The target is a bacterial cold-shock protein: MQEGIVKFFNEEKGFGFIVPENGHDDIFVHVSGLISTDIRERDKVTFQTQSGKKGMNAVNVQKINVI

We start from this nanobody, numbered sequentially along its chain: QVQLVESGGGLVQPGGSLRLSCAASGFISDDYIMGWYRQAPGKQRELVARFLVGGKKDYADSVKGRFTISGDNAKNTVYLQMNSLKPEDTAVYYCNAIEIFLEGDPGVESYWGQGTQVTVSS

Folding the sequences together gives this model.
């Protein structure tokens, strides 16, 4: 379970990128990997990484409530 | 096979300018992101600027207002105009491309150039 901030999400094409909190490279997210289907730029999220044929994707992406 | 060819690095005085170029070939997908990262000795590689799908541009805070990414989609080429250069901009600058696949098994493939040295020194 990792945390990050949504860099952008293109709703028309159904993809975006997440900036991991740990400072590693941005992680690709496809709309099929979202639990929170309404993510947008600057949202804080939790996610897991999954290896696919084309490298690592973020999956199980959920917004985090700000406390 | 995707290939990235970088050019334009060099030695420049503080306050000077350089223009980097990166030409790409071999993309299969129509959706890709190109940009520039840099790595100074003893530091992690960091994003400098990238040209996102849909025309949006993404800059590191440390270079906003000084660096400009531009591109020619017909030539699969991106440029980095670096103005008001500072000693802390000294690094190897890498061209990066992320090829985005949205059909079948969605994902990305990432490609890196060999890097070009930029040195800002008196």
């Amino acid at each position: 379970m990792q945390e990050g901030i949504v860099k952008f999400f293109n709703e028309e094409k159904g993809f975006g990128f997440i900036v991991p909190e740990n400072g590693h490279d941005d992680i690709f997210v496809h709309v099929s990997g979202l639990i929170s289907t309404d993510i947008r730029e600057r949202d804080k999220v939790t996610f897991q990484t999954q290896s696919g044929k084309k490298g690592m994707n973020a999956v199980n992406v959920q917004k985090i409530n700000v406390i | 096979q995707v290939q990235l060819v970088e050019s334009g690095g060099g030695l420049v005085q503080p306050g000077g300018s350089l223009r980097l170029s990166c030409a790409a070939s071999g993309f299969i997908s129509d959706d890709y992101i190109m940009g520039w990262y840099r790595q100074a000795p003893g530091k992690q590689r960091e994003l400098v600027a990238r040209f996102l799908v849909g025309g949006k541009k993404d800059y590191a805070d440390s270079v906003k207002g000084r660096f400009t990414i531009s591109g020619d989609n017909a030539k699969n080429t991106v440029y980095l105009q670096m103005n008001s250069l500072k000693p802390e901009d000294t690094a190897v600058y890498y061209c990066n491309a992320i090829e985005i696949f949205l059909e079948g098994d969605p994902g990305v493939e990432s490609y890196w150039g060999q890097g070009t040295q930029v040195t800002v020194s008196s």

Every structure and binding outcome here is a prediction from a modelled interface, and none has been measured.

Our first design puts glycine in place of Phe101, a binder residue in CDR3 that rests against the target's Lys54. Predicted affinity decreases, and the complex cannot be modelled reliably. Glycine probably leaves nothing to cover the lysine's hydrocarbon stem. The starting nanobody remains the template, the best design so far, on which we build.

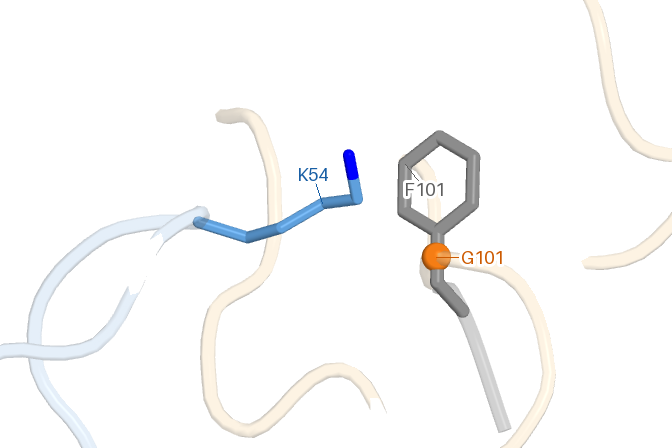
Glycine in place of Phe101 near target Lys54, overlaid on the template, with the old side chain gray, the new residue orange and the target blue. The close-ups each come from a single predicted structure, whose polar contacts are dashed; the discussion ignores those that don't recur across predictions.

Next come phenylalanine in place of Asp31 in CDR1 and alanine in place of Asp105 in CDR3. Asp31 forms a salt bridge with target Lys13, while Asp105 lies against target Lys53. Here predicted affinity decreases, with no dependable pose. Removing two acids beside lysines may be costly, though we cannot separate their effects.

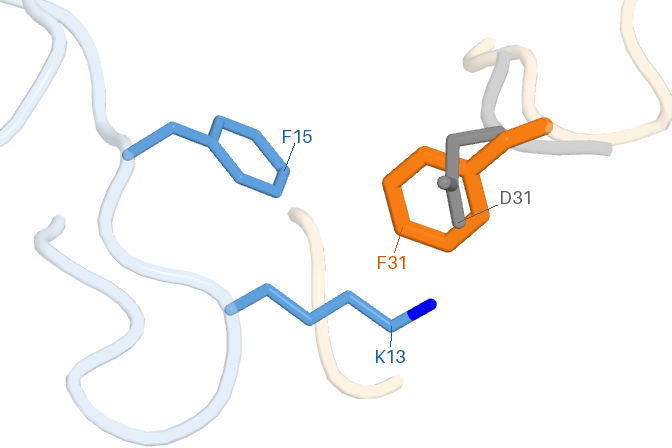
Phenylalanine in place of Asp31, overlaid on the template, with target Lys13 and Phe15.

Now take alanine in place of Ile33 in CDR1 and phenylalanine in place of Ile100 in CDR3. The first isoleucine touches target Phe17, the second target Phe15 and Phe28. The pair decreases predicted affinity. The new contacts are uncertain, but either size change could spoil the fit against these rings.

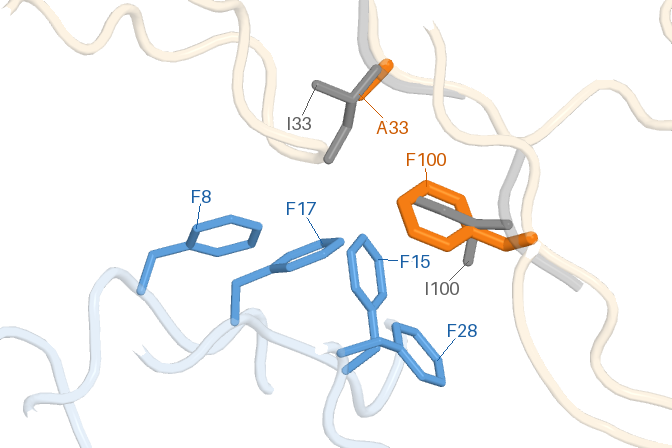
Alanine at 33 and phenylalanine at 100, overlaid on the template, with target Phe8, Phe15, Phe17 and Phe28.

Further along CDR3, we have valine in place of Pro106 and threonine in place of Val108. The proline contacts target His30 and makes a backbone hydrogen bond to target Asn57, while Val108 meets target Phe28. Predicted affinity increases, and this becomes the template. Val106 keeps the proline's contacts and adds Phe28. Thr108 retains Phe28, reaches target Phe17 and forms a backbone-to-backbone hydrogen bond with target Lys54. The loop seems to sit more snugly, through either mutation or both.

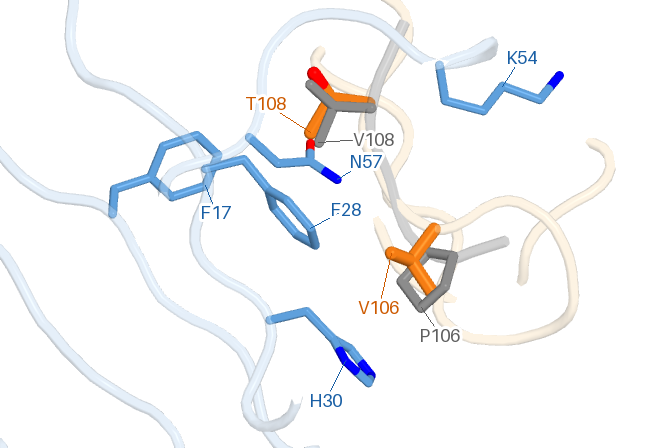
Valine at 106 and threonine at 108, with target Phe17, Phe28, His30, Lys54 and Asn57.

What about lysine in place of that Thr108, beside the target's Phe17, Phe28 and Lys54? Predicted affinity decreases sharply, and no convincing pose emerges. A long, positive side chain probably suits neither the rings nor the neighbouring lysine.

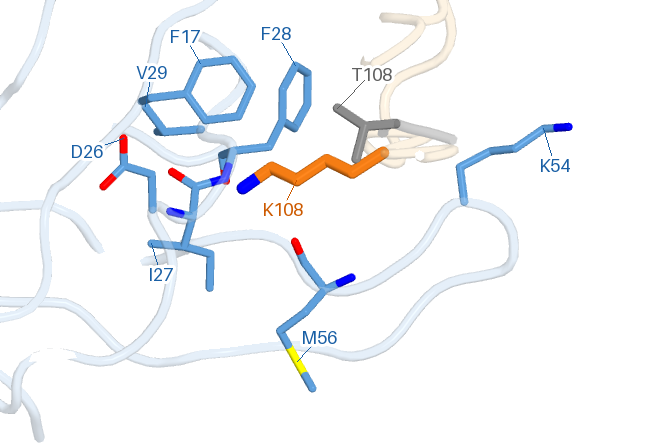
Lysine in place of Thr108, overlaid on the template, near target Phe17, Phe28 and Lys54.

The next design has serine in place of Leu102, which packs from CDR3 against target Lys13, Phe15 and Phe28. We see a large decrease in predicted affinity. The geometry is unresolved, but a small polar residue would presumably leave those rings poorly covered.

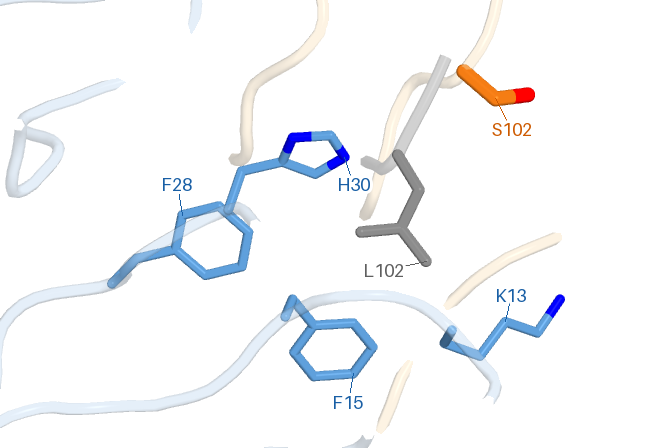
Serine in place of Leu102, with target Lys13, Phe15, Phe28 and His30.

Serine in place of Leu102 now comes with asparagine in place of Gly107, a CDR3 residue that grazes target Phe28, Lys54 and Asn57. Again predicted affinity decreases steeply, without a trustworthy pose. Losing the leucine could suffice, so we learn little about the asparagine.

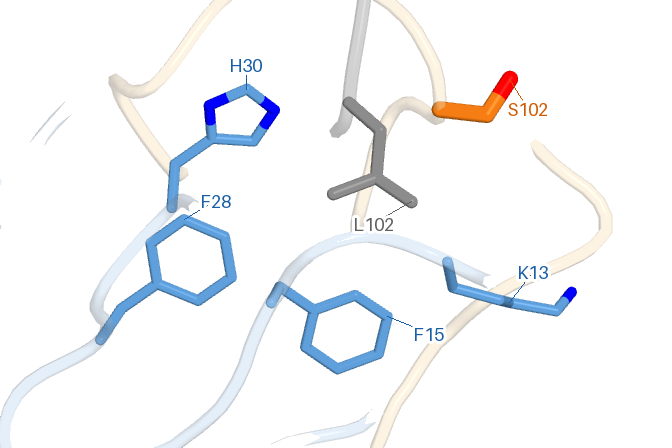
Serine in place of Leu102 in the double mutant, with target Lys13, Phe15, Phe28 and His30.

Consider lysine in place of Phe101, the ring against target Lys54. Predicted affinity decreases greatly. We have no reliable contacts to inspect, but the mutation plausibly trades useful packing for repulsion between two lysines.

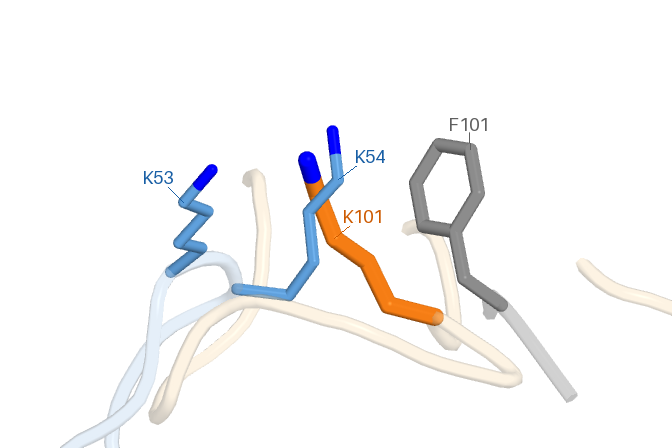
Lysine in place of Phe101, overlaid on the template, with target Lys53 and Lys54.

Near the start of CDR3, asparagine goes in place of Ile98, which in this template only brushes target Phe17. The decrease in predicted affinity is large, and the binder's placement is uncertain. So faint a contact does not explain this; perhaps the isoleucine supports the loop's shape.

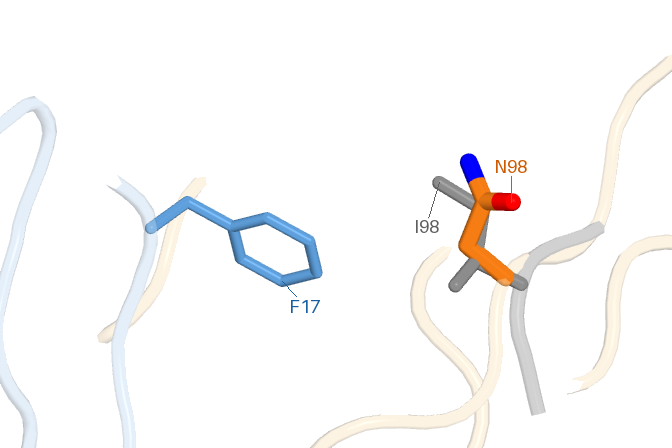
Asparagine in place of Ile98, overlaid on the template, with target Phe17.

With glutamate in place of Phe101, an opposite charge replaces the ring beside target Lys54. Predicted affinity decreases sharply, and no pose is well supported. Since both charges fare badly here, the ring's packing probably matters more than electrostatics.

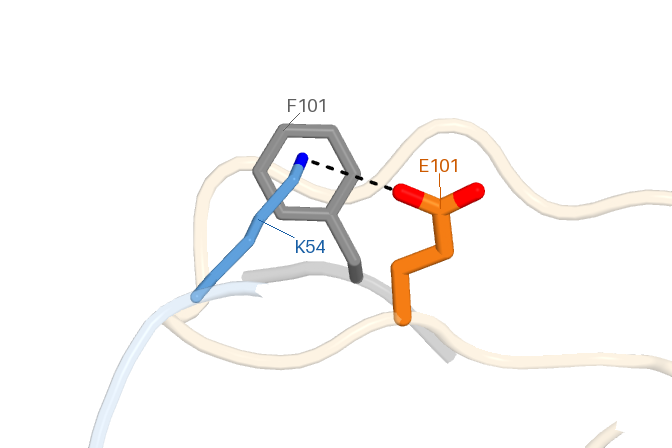
Glutamate in place of Phe101, with target Lys54.

Over in CDR2, we have glycine in place of Arg50, which forms a salt bridge with target Asp26 but sits near the positive target Lys7. Predicted affinity is essentially unchanged, so the template keeps arginine. Glycine makes no consistent contact, binder Leu52 leaves target Phe8, and binder Asp58 loses its salt bridge to Lys7. Relief from repulsion may offset those losses.

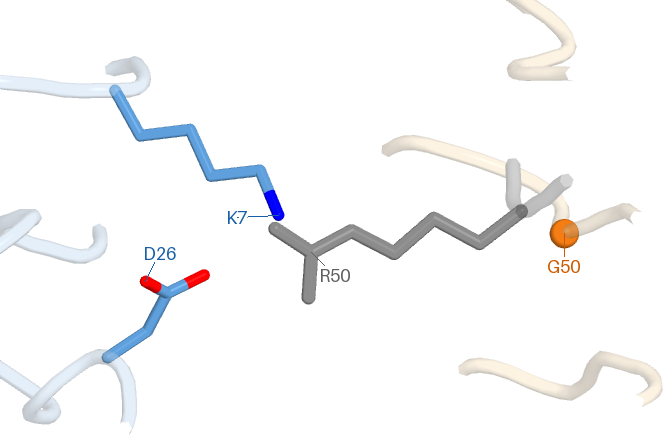
Glycine in place of Arg50, with target Lys7 and Asp26.

Also in CDR2, aspartate goes in place of Val53, which touches target Phe8, Asn10 and Phe15. This mutation increases predicted affinity and joins the template. Asp53 keeps all three contacts and adds a hydrogen bond to Asn10, while binder Leu52 gains contact with target Lys7. The likely benefit is a polar bond added without sacrificing packing.

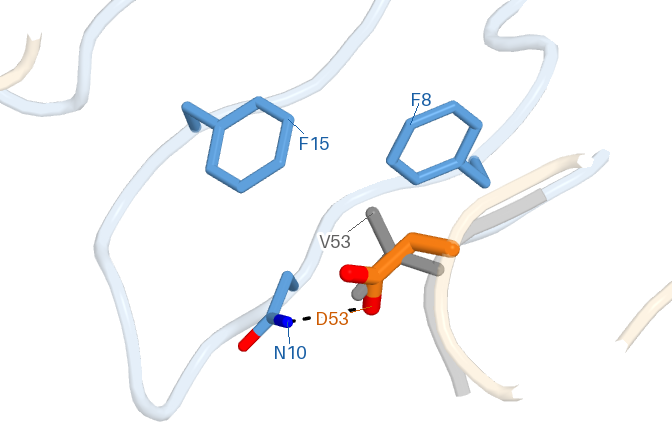
Aspartate in place of Val53, with target Phe8, Asn10 and Phe15.

Back in CDR3, glutamate in place of Asp105 lengthens the side chain against target Lys53 by one carbon. Predicted affinity decreases greatly, leaving no clear pose. The charge is the same, so reach or loop geometry may be responsible.

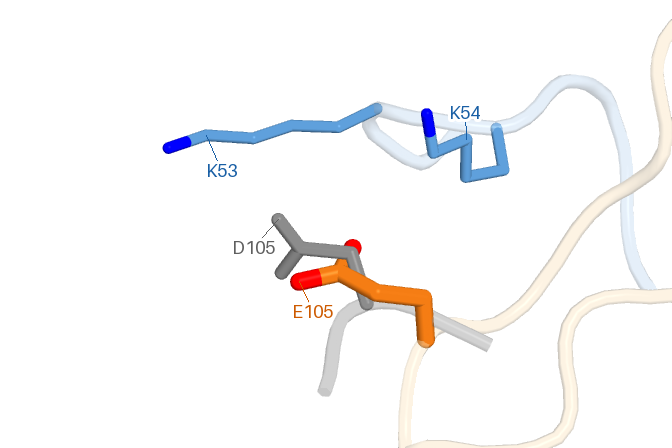
Glutamate in place of Asp105, overlaid on the template, with target Lys53 and Lys54.

Aspartate in place of Phe101 offers target Lys54 a short acid instead of a ring. The result is a large decrease in predicted affinity. Its contacts are unclear, but once more charge seems a poor substitute for a broad nonpolar surface.

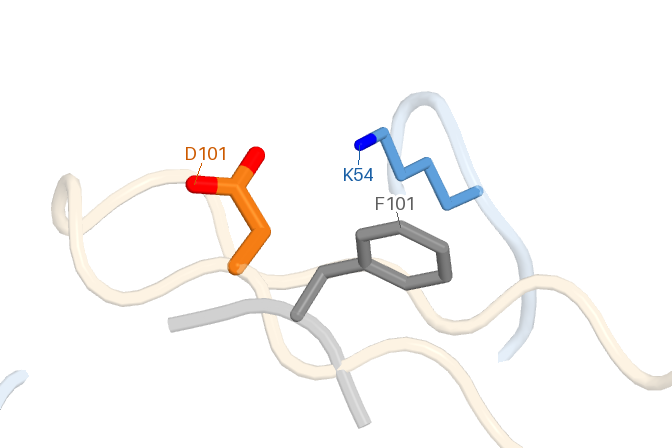
Aspartate in place of Phe101, with target Lys54.

Now we pair glutamine in place of Phe101 with tyrosine in place of Gly107. Both old residues meet target Lys54, the glycine only lightly. Predicted affinity decreases steeply. Gln101 finds no lasting partner, while Tyr107 lies against target Lys53 and Lys54. Binder Asp105 gains a salt bridge to Lys53 and binder Val106 gains packing on target Phe28, but Thr108 loses its backbone bond to Lys54. Losing that bond and the phenylalanine may outweigh the additions.

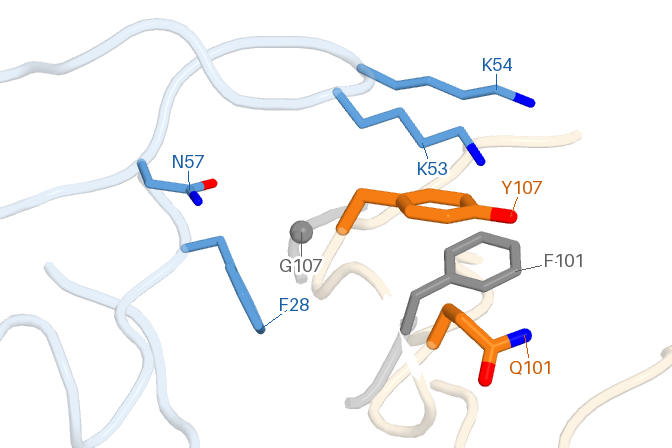
Glutamine at 101 and tyrosine at 107, with target Phe28, Lys53, Lys54 and Asn57.

In CDR1, serine goes in place of Asp31, the salt-bridge partner of target Lys13. Predicted affinity decreases. Serine hardly reaches the lysine, which pairs with binder Asp53 instead, apparently without making up the difference.

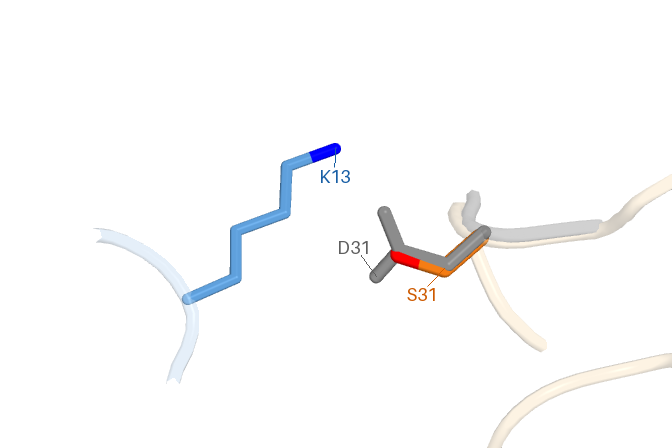
Serine in place of Asp31, with target Lys13.

Another design combines methionine in place of Leu52, which contacts target Lys7 and Phe8, with leucine in place of Gly107, which skims target Phe28, Lys54 and Asn57. Together they greatly decrease predicted affinity, and the pose is undetermined. CDR3 may need glycine's flexibility, although the methionine could also contribute.

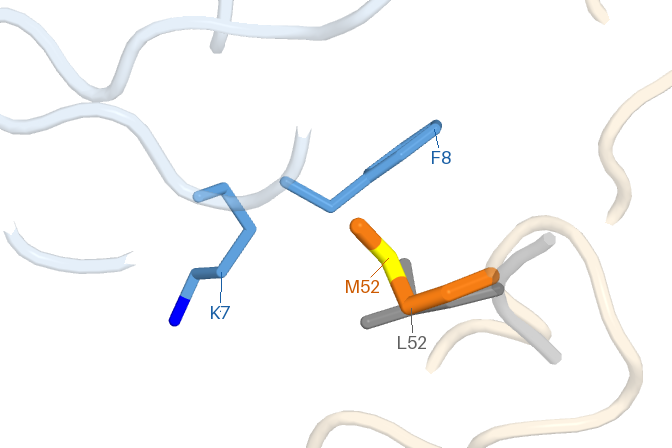
Methionine in place of Leu52, with target Lys7 and Phe8.

Then we have phenylalanine in place of Asp53 and glycine in place of Asp105. Asp53 touches target Phe8 and Phe15 and bonds to target Asn10, while Asp105 meets target Lys53. Predicted affinity decreases sharply. Phe53 rests on target Lys13 and Phe15 without the hydrogen bond, and Gly105 merely grazes target Lys54. The loss of either aspartate could be the cause.

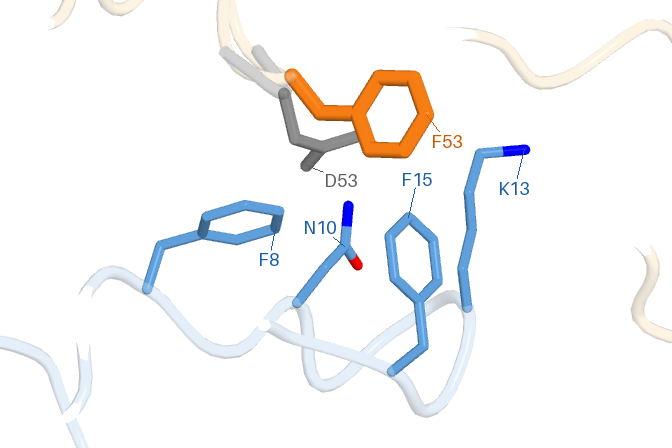
Phenylalanine in place of Asp53, with target Phe8, Asn10, Lys13 and Phe15.

Take phenylalanine in place of Ile33, which now touches target Phe8 and Phe17, together with glutamate in place of Asp58, which packs from CDR2 against target Lys7 and forms a salt bridge with it. Predicted affinity increases, and both mutations enter the template. Phe33 meets target Phe8 and Phe15, and Glu58 keeps the salt bridge. Binder Ile100 gains Phe17, while Leu52 loses Phe8. An added ring may fill out the aromatic cluster, but neither mutation is tested alone.

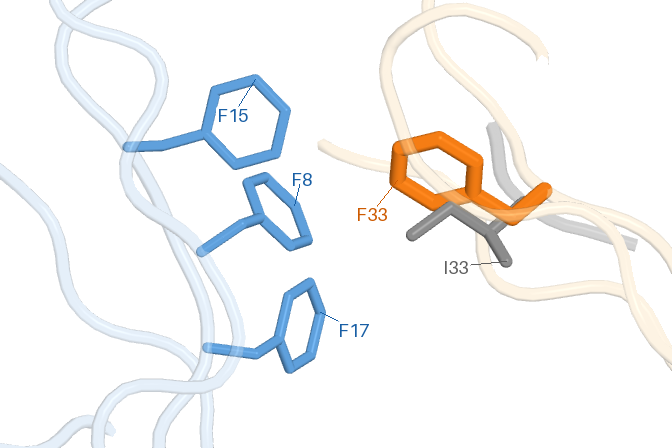
Phenylalanine in place of Ile33, with target Phe8, Phe15 and Phe17.

That design is the best overall. It carries Phe33, Asp53, Glu58, Val106 and Thr108, with a confidently modelled interface and a large increase in predicted affinity over the start.

Here is its sequence: QVQLVESGGGLVQPGGSLRLSCAASGFISDDYFMGWYRQAPGKQRELVARFLDGGKKEYADSVKGRFTISGDNAKNTVYLQMNSLKPEDTAVYYCNAIEIFLEGDVGTESYWGQGTQVTVSS

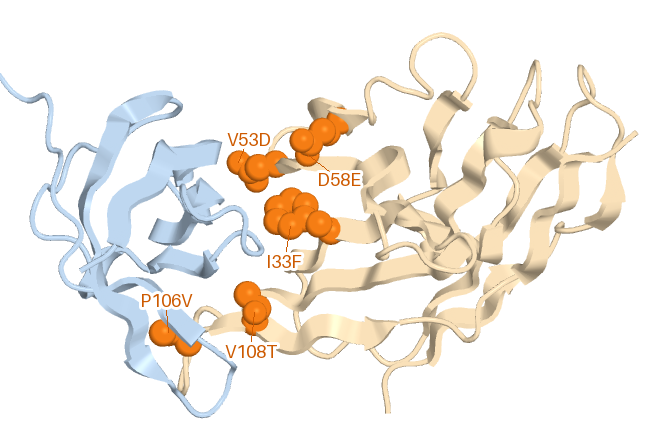
The whole final complex, with the target pale blue, the binder pale orange and the mutated side chains as orange spheres.

So what does this target want? The predictions favor nonpolar cover for its Phe8, Phe15, Phe17 and Phe28, supplied by the binder's aromatic Phe33, aliphatic Ile100 and Leu102, and compact Val106 and Thr108. Those last two also make backbone hydrogen bonds. Around this patch, they favor acids at binder positions 31, 58 and 105, facing target Lys13, Lys7 and Lys53, and an aspartate at 53 bonded to target Asn10. Beside target Lys54, they prefer phenylalanine at 101 to every replacement tried. Salt bridges from binder Lys56 to target Glu41 and binder Glu109 to target Lys54 persist, though neither is probed.

The predictions argue against charge at 101, lysine at 108, small polar residues at 98 or 102, and a longer acid at 105. They also lean toward keeping Gly107, although that evidence comes only from paired mutations.